A nanobody against the molybdopterin synthase sulfur carrier subunit

The target is a bacterial molybdopterin synthase sulfur carrier subunit.

Target sequence: MPVVYIPALMRDLTGGAERVEVEGATLRQVVNNLDARFPGAKARLCQEDRIRPGVAVAVDGEITRMGMLQAVRPDSEVHFVPAVSGGC

Starting nanobody, numbered sequentially rather than by an antibody scheme: EVQLVESGGGVVQPGGSLRLSCAASGFTLSFTSLYWYRQAAGIERELIARIRAFGRTVYVDSVKGRFTISRDNSENTMYLQMNSLRAEDTGLYYCAKKSRYYFDILKPLIWGQGTLVTVSS

A model of the two together, with the target as the first chain:
């Protein structure tokens, strides 16, 4: 299963868990399945079924420009990070 | 542009130690799984070790207890510490990263150029 790294801004929804395993072959599926497991997660990450402008997504260490269509492997590692933050 | 550059290979005696480096650019090394492979003459590349983004490591039985993966996130570099080297460890060592493009079946991994390790008396 893909591993999703939970940003601090939504760790209240996961009870403090820093990472969770969630099924999905696309970022949309991963986000939808994350929200089904932790209600409210999609609202934290997305607006109008798109990733929020202030959020960037790294899949396997690379920032994606594909948005919700980004393919995700079963062994992929997904990070949600602030889009305006410098120096990571 | 994703790039991986291996270094640190050389000639060592059996029982010796060597530390390989894998310098990464174009991606955040700590946000992905990274792999060490090796290739002996006449054999296909074989996976020998993996580190997950959250730090979990897996080693094949032939290197367990002798090889250790580590990372330096400030230098965006992965290391392979190789101890108790044996003649059968001789080969070309590669680091690798998964491609984020799921449908690129021709290039499922991104590789470095490799660094040669020779274990001989």
């Amino acid at each position: 299963m893909p591993v999703v790294y939970i940003p601090a801004l939504m760790r209240d929804l996961t009870g403090g868990a820093e990472r969770v395993e969630v099924e999905g072959a696309t970022l949309r599926q991963v986000v939808n399945n994350l929200d089904a497991r932790f209600p409210g997660a999609k609202a934290r990450l997305c607006q109008e079924d798109r990733i929020r402008p202030g959020v960037a997504v790294a899949v396997d260490g690379e920032i994606t420009r594909m948005g919700m269509l980004q393919a995700v492997r079963p062994d992929s590692e997904v990070h949600f990070v602030p889009a305006v933050s410098g120096g990571c | 542009e994703v790039q991986l550059v291996e270094s640190g290979g050389g000639v060592v005696q059996p029982g010796g130690s060597l530390r390989l480096s894998c310098a990464a650019s174009g991606f955040t090394l700590s946000f992905t799984s990274l792999y060490w492979y090796r290739q002996a003459a006449g054999i296909e590349r074989e996976l020998i070790a993996r580190i997950r983004a959250f730090g979990r490591t897996v080693y094949v039985d032939s290197v367990k207890g002798r090889f250790t993966i580590s990372r330096d996130n400030s230098e965006n570099t992965m290391y392979l510490q190789m101890n108790s080297l044996r003649a059968e460890d001789t080969g070309l060592y590669y680091c690798a990263k998964k491609s984020r493009y799921y449908f690129d079946i021709l290039k499922p991994l991104i590789w470095g150029q490799g660094t040669l390790v020779t274990v001989s008396s």

All structures, and all judgments that a change improves, impairs or maintains binding, are computed rather than measured.

The first variant carries Phe54Trp in the nanobody's CDR2 loop. Phe54 has no assignable partners, because the starting design, the initial reference, cannot be placed reliably on the target. The change is predicted to be neutral and is not kept. The larger ring leaves the placement uncertain.

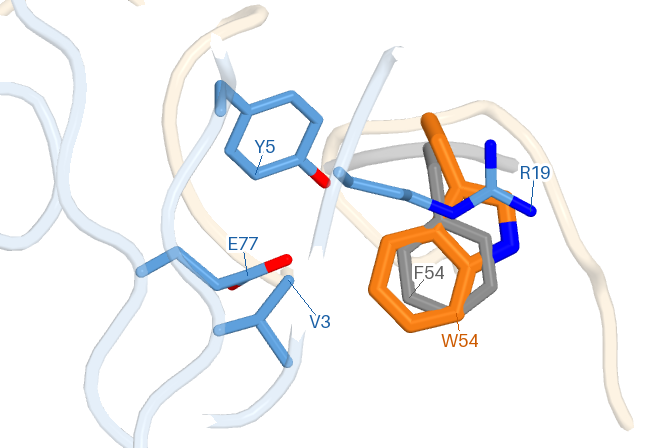
Phe54Trp near target Val3, Tyr5, Arg19 and Glu77, with the old side chain gray, the new one orange and target residues blue. Each close-up shows one of several predicted models, with close polar atoms joined by dashes; some don't hold up in repeat predictions, and the text doesn't count them.

Pro108Ala replaces a CDR3 proline whose partners are likewise undefined. Predicted binding is about the same, and the reference stands. The alanine only grazes target Arg73.

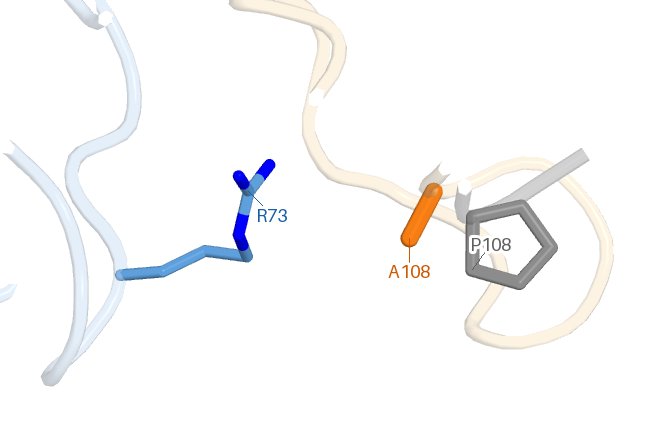
Pro108Ala beside target Arg73.

Thr28Ile exchanges a CDR1 threonine, also without defined contacts, for a larger, nonpolar residue. The change is predicted to stabilize the complex greatly, and this variant becomes the reference. The nanobody now has a defined position: Ile28 forms a main-chain hydrogen bond with the backbone of target Gly61 and rests against target Ile63. Threonine could make the same bond, so the gain probably comes from hydrophobic packing that helps seat the loop.

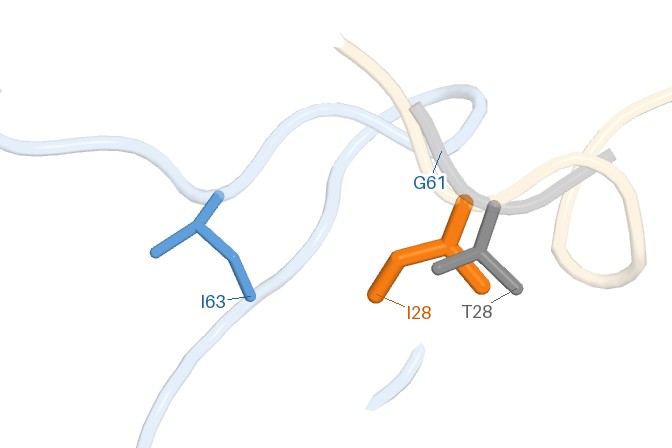
Thr28Ile with target Gly61 and Ile63.

In CDR3, Arg100Tyr replaces an arginine that lies against target Val59 and Glu62 and forms a salt bridge with the latter. The variant is less likely to bind, by the model, and is dropped. The tyrosine touches and hydrogen-bonds to target Gln70, while nanobody Tyr102 gains contact with target Met66. These additions apparently fail to repay the loss at Val59 and Glu62.

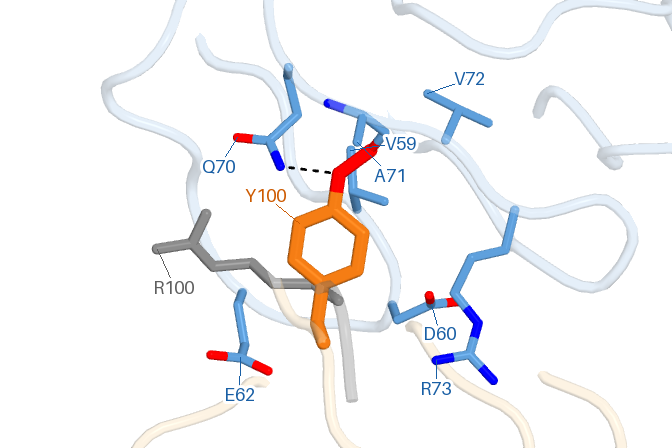
Arg100Tyr among target residues including Val59, Glu62 and Gln70.

Ile28Gln puts an amide in place of the CDR1 isoleucine that meets target Gly61 and Ile63. This is predicted to weaken binding severely, so isoleucine stays. The nanobody again lacks a reliable placement. With both threonine and glutamine faring poorly, the position seems to need a nonpolar side chain.

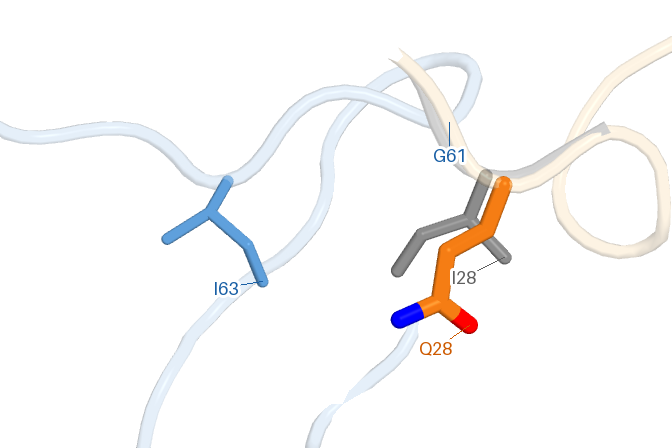
Ile28Gln with target Gly61 and Ile63.

Lys98Gly removes a CDR3 side chain. The lysine forms salt bridges with target Asp60 and Glu77, and both touches target Asp75 and hydrogen-bonds to its backbone. The change is predicted to be very harmful and is discarded. No dependable arrangement of the complex remains, perhaps because glycine leaves a gap and makes the loop more flexible.

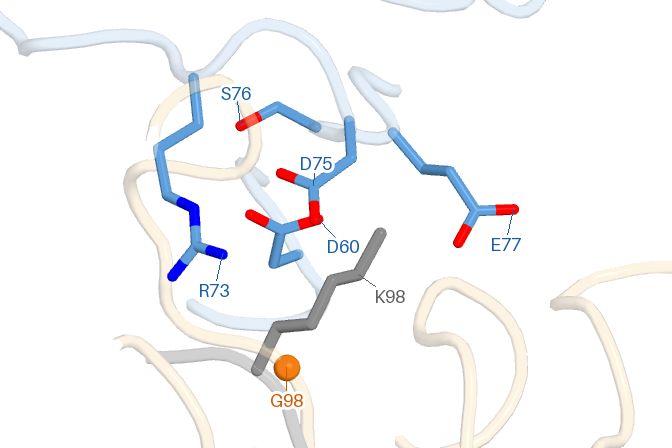
Lys98Gly, superimposed on the reference pose, with target Asp60, Arg73, Asp75, Ser76 and Glu77.

Arg52Lys keeps the positive charge of a CDR2 residue that forms a salt bridge with target Glu77. It is predicted to be harmless but brings no gain, and arginine is retained. The lysine makes only glancing contact with Glu77, which suggests that this salt bridge contributes little overall.

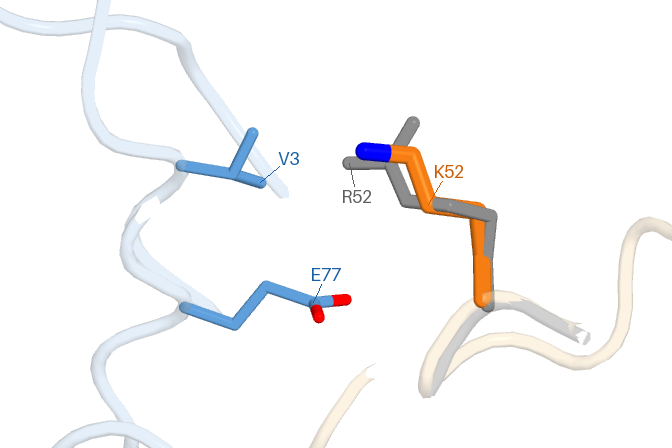
Arg52Lys near target Val3 and Glu77.

Lys98Leu substitutes a branched hydrocarbon for the CDR3 lysine that engages target Asp60, Asp75 and Glu77. The change is predicted to strengthen binding and joins Thr28Ile in the reference. Leucine gives up the salt bridges but fits against Asp60 and Asp75. Target Arg73 also gains a hydrogen bond from the backbone of nanobody Tyr101 and contact with nanobody Pro108. Taken with the glycine result, this suggests that position 98 needs bulk more than charge, even among acidic residues. Leucine may fill the space without the cost of stripping water from a charged group.

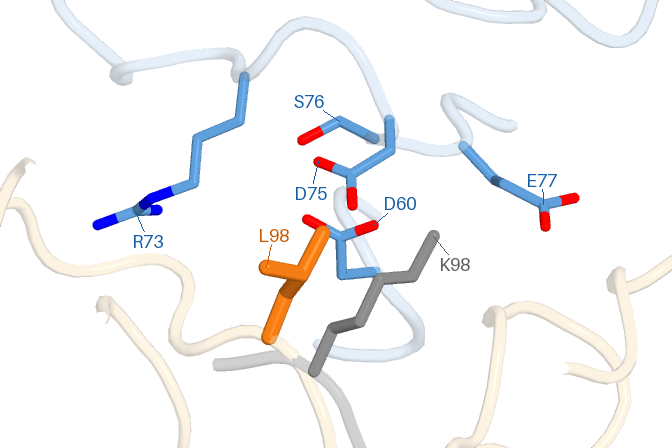
Lys98Leu with target Asp60, Arg73, Asp75, Ser76 and Glu77.

Phe54Tyr adds a hydroxyl to a CDR2 residue that now lies against target Tyr5 and Arg19, with its backbone hydrogen-bonded to Tyr5. The predicted stability of the complex is essentially unchanged, and phenylalanine stays. Tyrosine reproduces the same contacts, so the hydroxyl appears to add nothing useful.

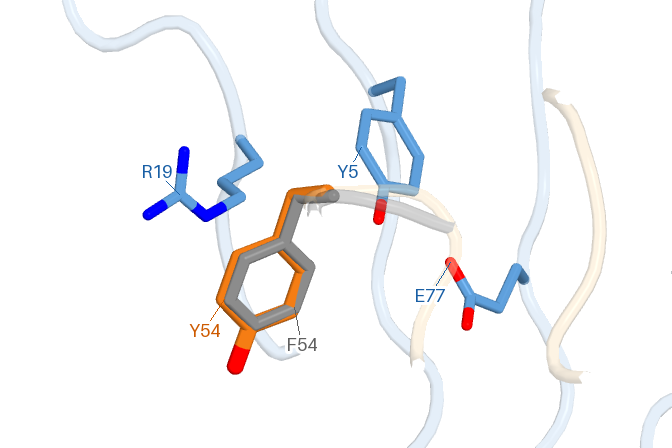
Phe54Tyr near target Tyr5, Arg19 and Glu77.

Tyr102Met places a flexible chain where a CDR3 ring touches target Ala71 and Arg73. By the model, the variant is about as likely to bind as the reference, which is kept. Methionine retains only the Ala71 contact, implying that the ring's contact with Arg73 is dispensable.

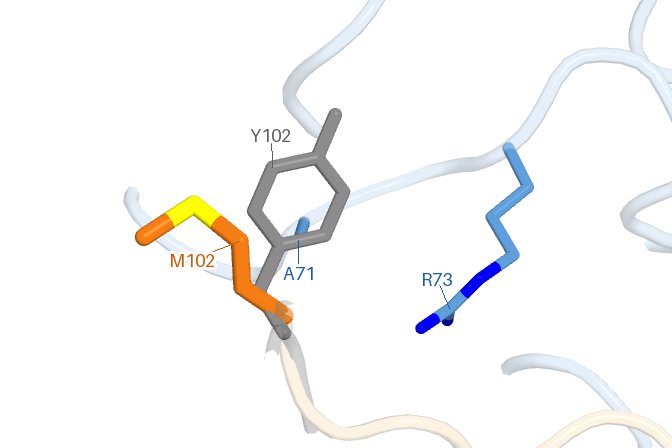
Tyr102Met beside target Ala71 and Arg73.

Ser33Asn enlarges a CDR1 serine that hydrogen-bonds to target Glu77 through both backbone and side chain. The change is predicted to destabilize the complex sharply and is not carried forward. Asparagine still touches Glu77 but bonds instead to the backbone of target Asp75, and the bond from nanobody Tyr101 to target Arg73 disappears. The longer side chain probably cannot reproduce serine's close fit to the carboxylate.

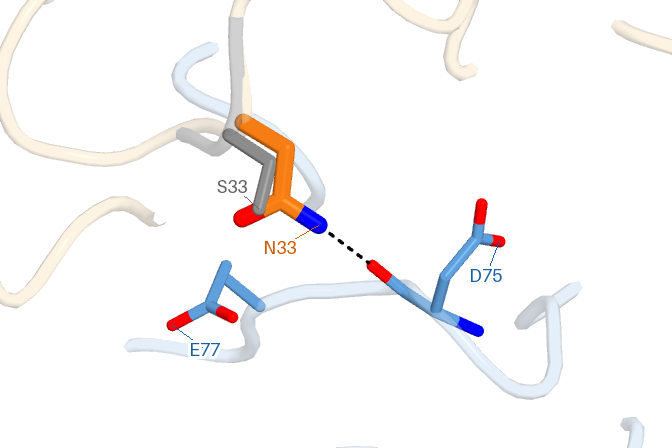
Ser33Asn with target Asp75 and Glu77.

Arg100Asn shortens and neutralizes the CDR3 arginine, which in the current reference lies against target Glu62 in a salt bridge and bonds through its backbone to target Gln70. The change is predicted to be helpful, and the variant becomes the reference. Asparagine keeps the Gln70 bond, adds a hydrogen bond to the backbone of target Val59, and nestles against Val59, Glu62 and Gln70. A compact amide seems to suit this site better than a long cation or a bulky tyrosine ring.

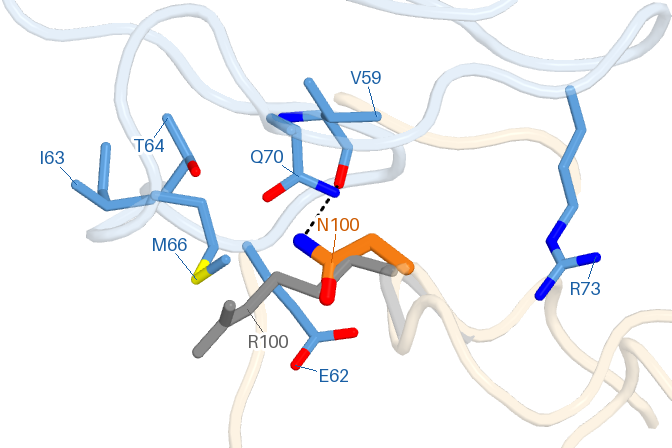
Arg100Asn among target residues including Val59, Glu62 and Gln70.

Thr32Ala trims a CDR1 residue that touches target Asp60. The predicted effect is negligible, and threonine remains. Alanine still reaches Asp60, so a small side chain appears sufficient. Nearby, target Glu77 loses its bond to the backbone of nanobody Ser33 but gains contact with nanobody Ala53.

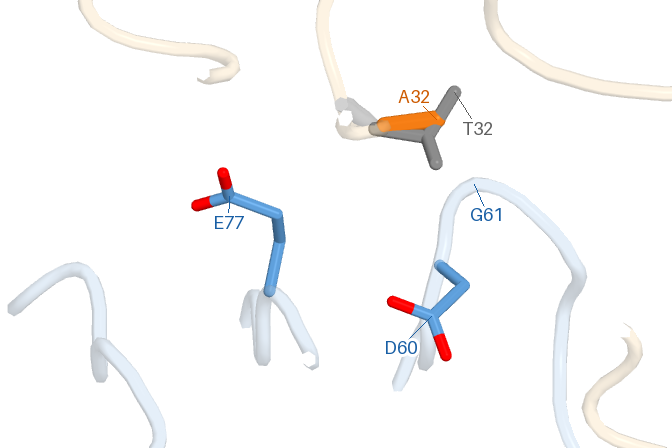
Thr32Ala near target Asp60, Gly61 and Glu77.

Ile105Leu moves the branch point of a CDR3 side chain that has no persistent contact with the target. Predicted binding holds level, and the reference is unchanged. Leucine finds no lasting partner either, which likely explains the indifference.

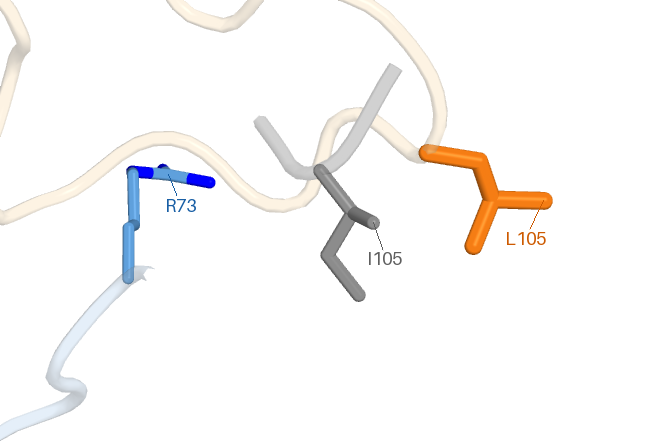
Ile105Leu with target Arg73.

Phe54Tyr is tried again, now alongside Asn100, with the phenylalanine still against target Tyr5 and Arg19. The change is again predicted to be neutral and is not adopted. Local contacts persist, and nanobody Tyr35 and Arg52 gain hydrogen bonds to the side chain and backbone of target Asp75, respectively. The contacts do not explain why these extra bonds bring no benefit.

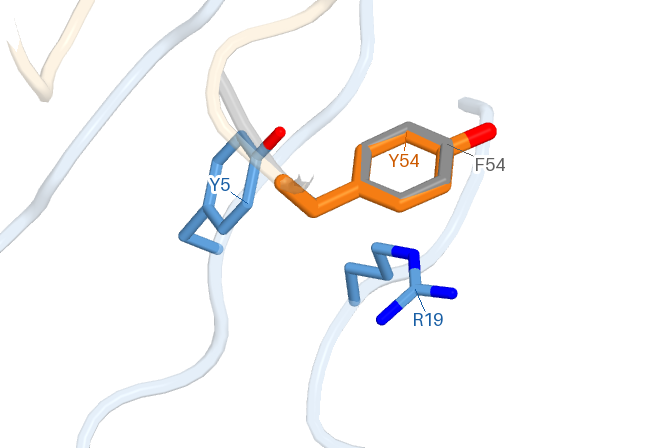
Phe54Tyr beside target Tyr5 and Arg19.

Ser33Ala deletes the hydroxyl through which this CDR1 serine, together with its backbone, holds target Glu77. The variant is far less likely to bind, by the model, and serine is kept. Alanine merely brushes target Asp75 and Glu77. Nanobody Phe27 gains contact with target Gly61, and nanobody Tyr35 bonds to Asp75, without making up the loss. Since both a larger and a smaller residue fare badly, while Thr32Ala tolerates losing the backbone bond alone, the serine hydroxyl is probably the critical group.

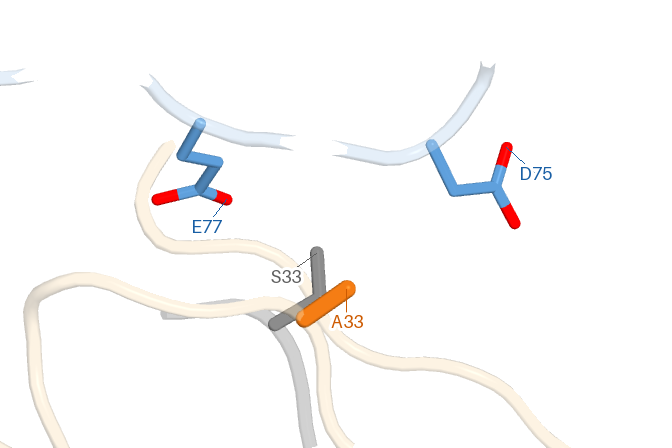
Ser33Ala with target Asp75 and Glu77.

The best design is Thr28Ile + Lys98Leu + Arg100Asn. It has a confidently modelled interface and is predicted to be far more likely to bind than the starting nanobody.

Final sequence: EVQLVESGGGVVQPGGSLRLSCAASGFILSFTSLYWYRQAAGIERELIARIRAFGRTVYVDSVKGRFTISRDNSENTMYLQMNSLRAEDTGLYYCAKLSNYYFDILKPLIWGQGTLVTVSS

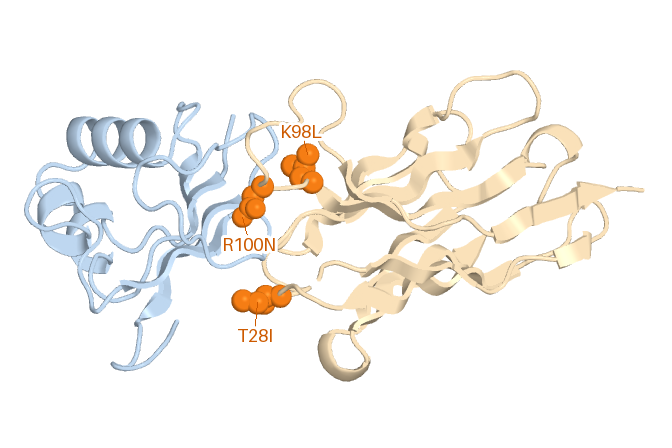
The whole final complex, with the target pale blue, the nanobody pale orange and the side chains that differ from the start as orange spheres.

Against this target, the predictions favor an interface carried by nanobody positions 28, 33, 98 and 100. In CDR1, they favor a nonpolar isoleucine at 28, where the backbone pairs with target Gly61, and a serine at 33 to hydrogen-bond with target Glu77. In CDR3, they favor aliphatic bulk at 98, against target Asp60 and Asp75, and a short amide at 100 that reaches the backbone of target Val59. Either phenylalanine or tyrosine serves at nanobody position 54, and positions 32, 52, 102 and 105 tolerate the changes tried.

The choices to avoid, by the model, are threonine or glutamine at 28, asparagine or alanine at 33, glycine at 98 and tyrosine at 100. Although this face of the target is rich in acidic residues, predicted binding appears to depend more on close fit and well-placed hydrogen bonds than on pairing each acid with a positive charge.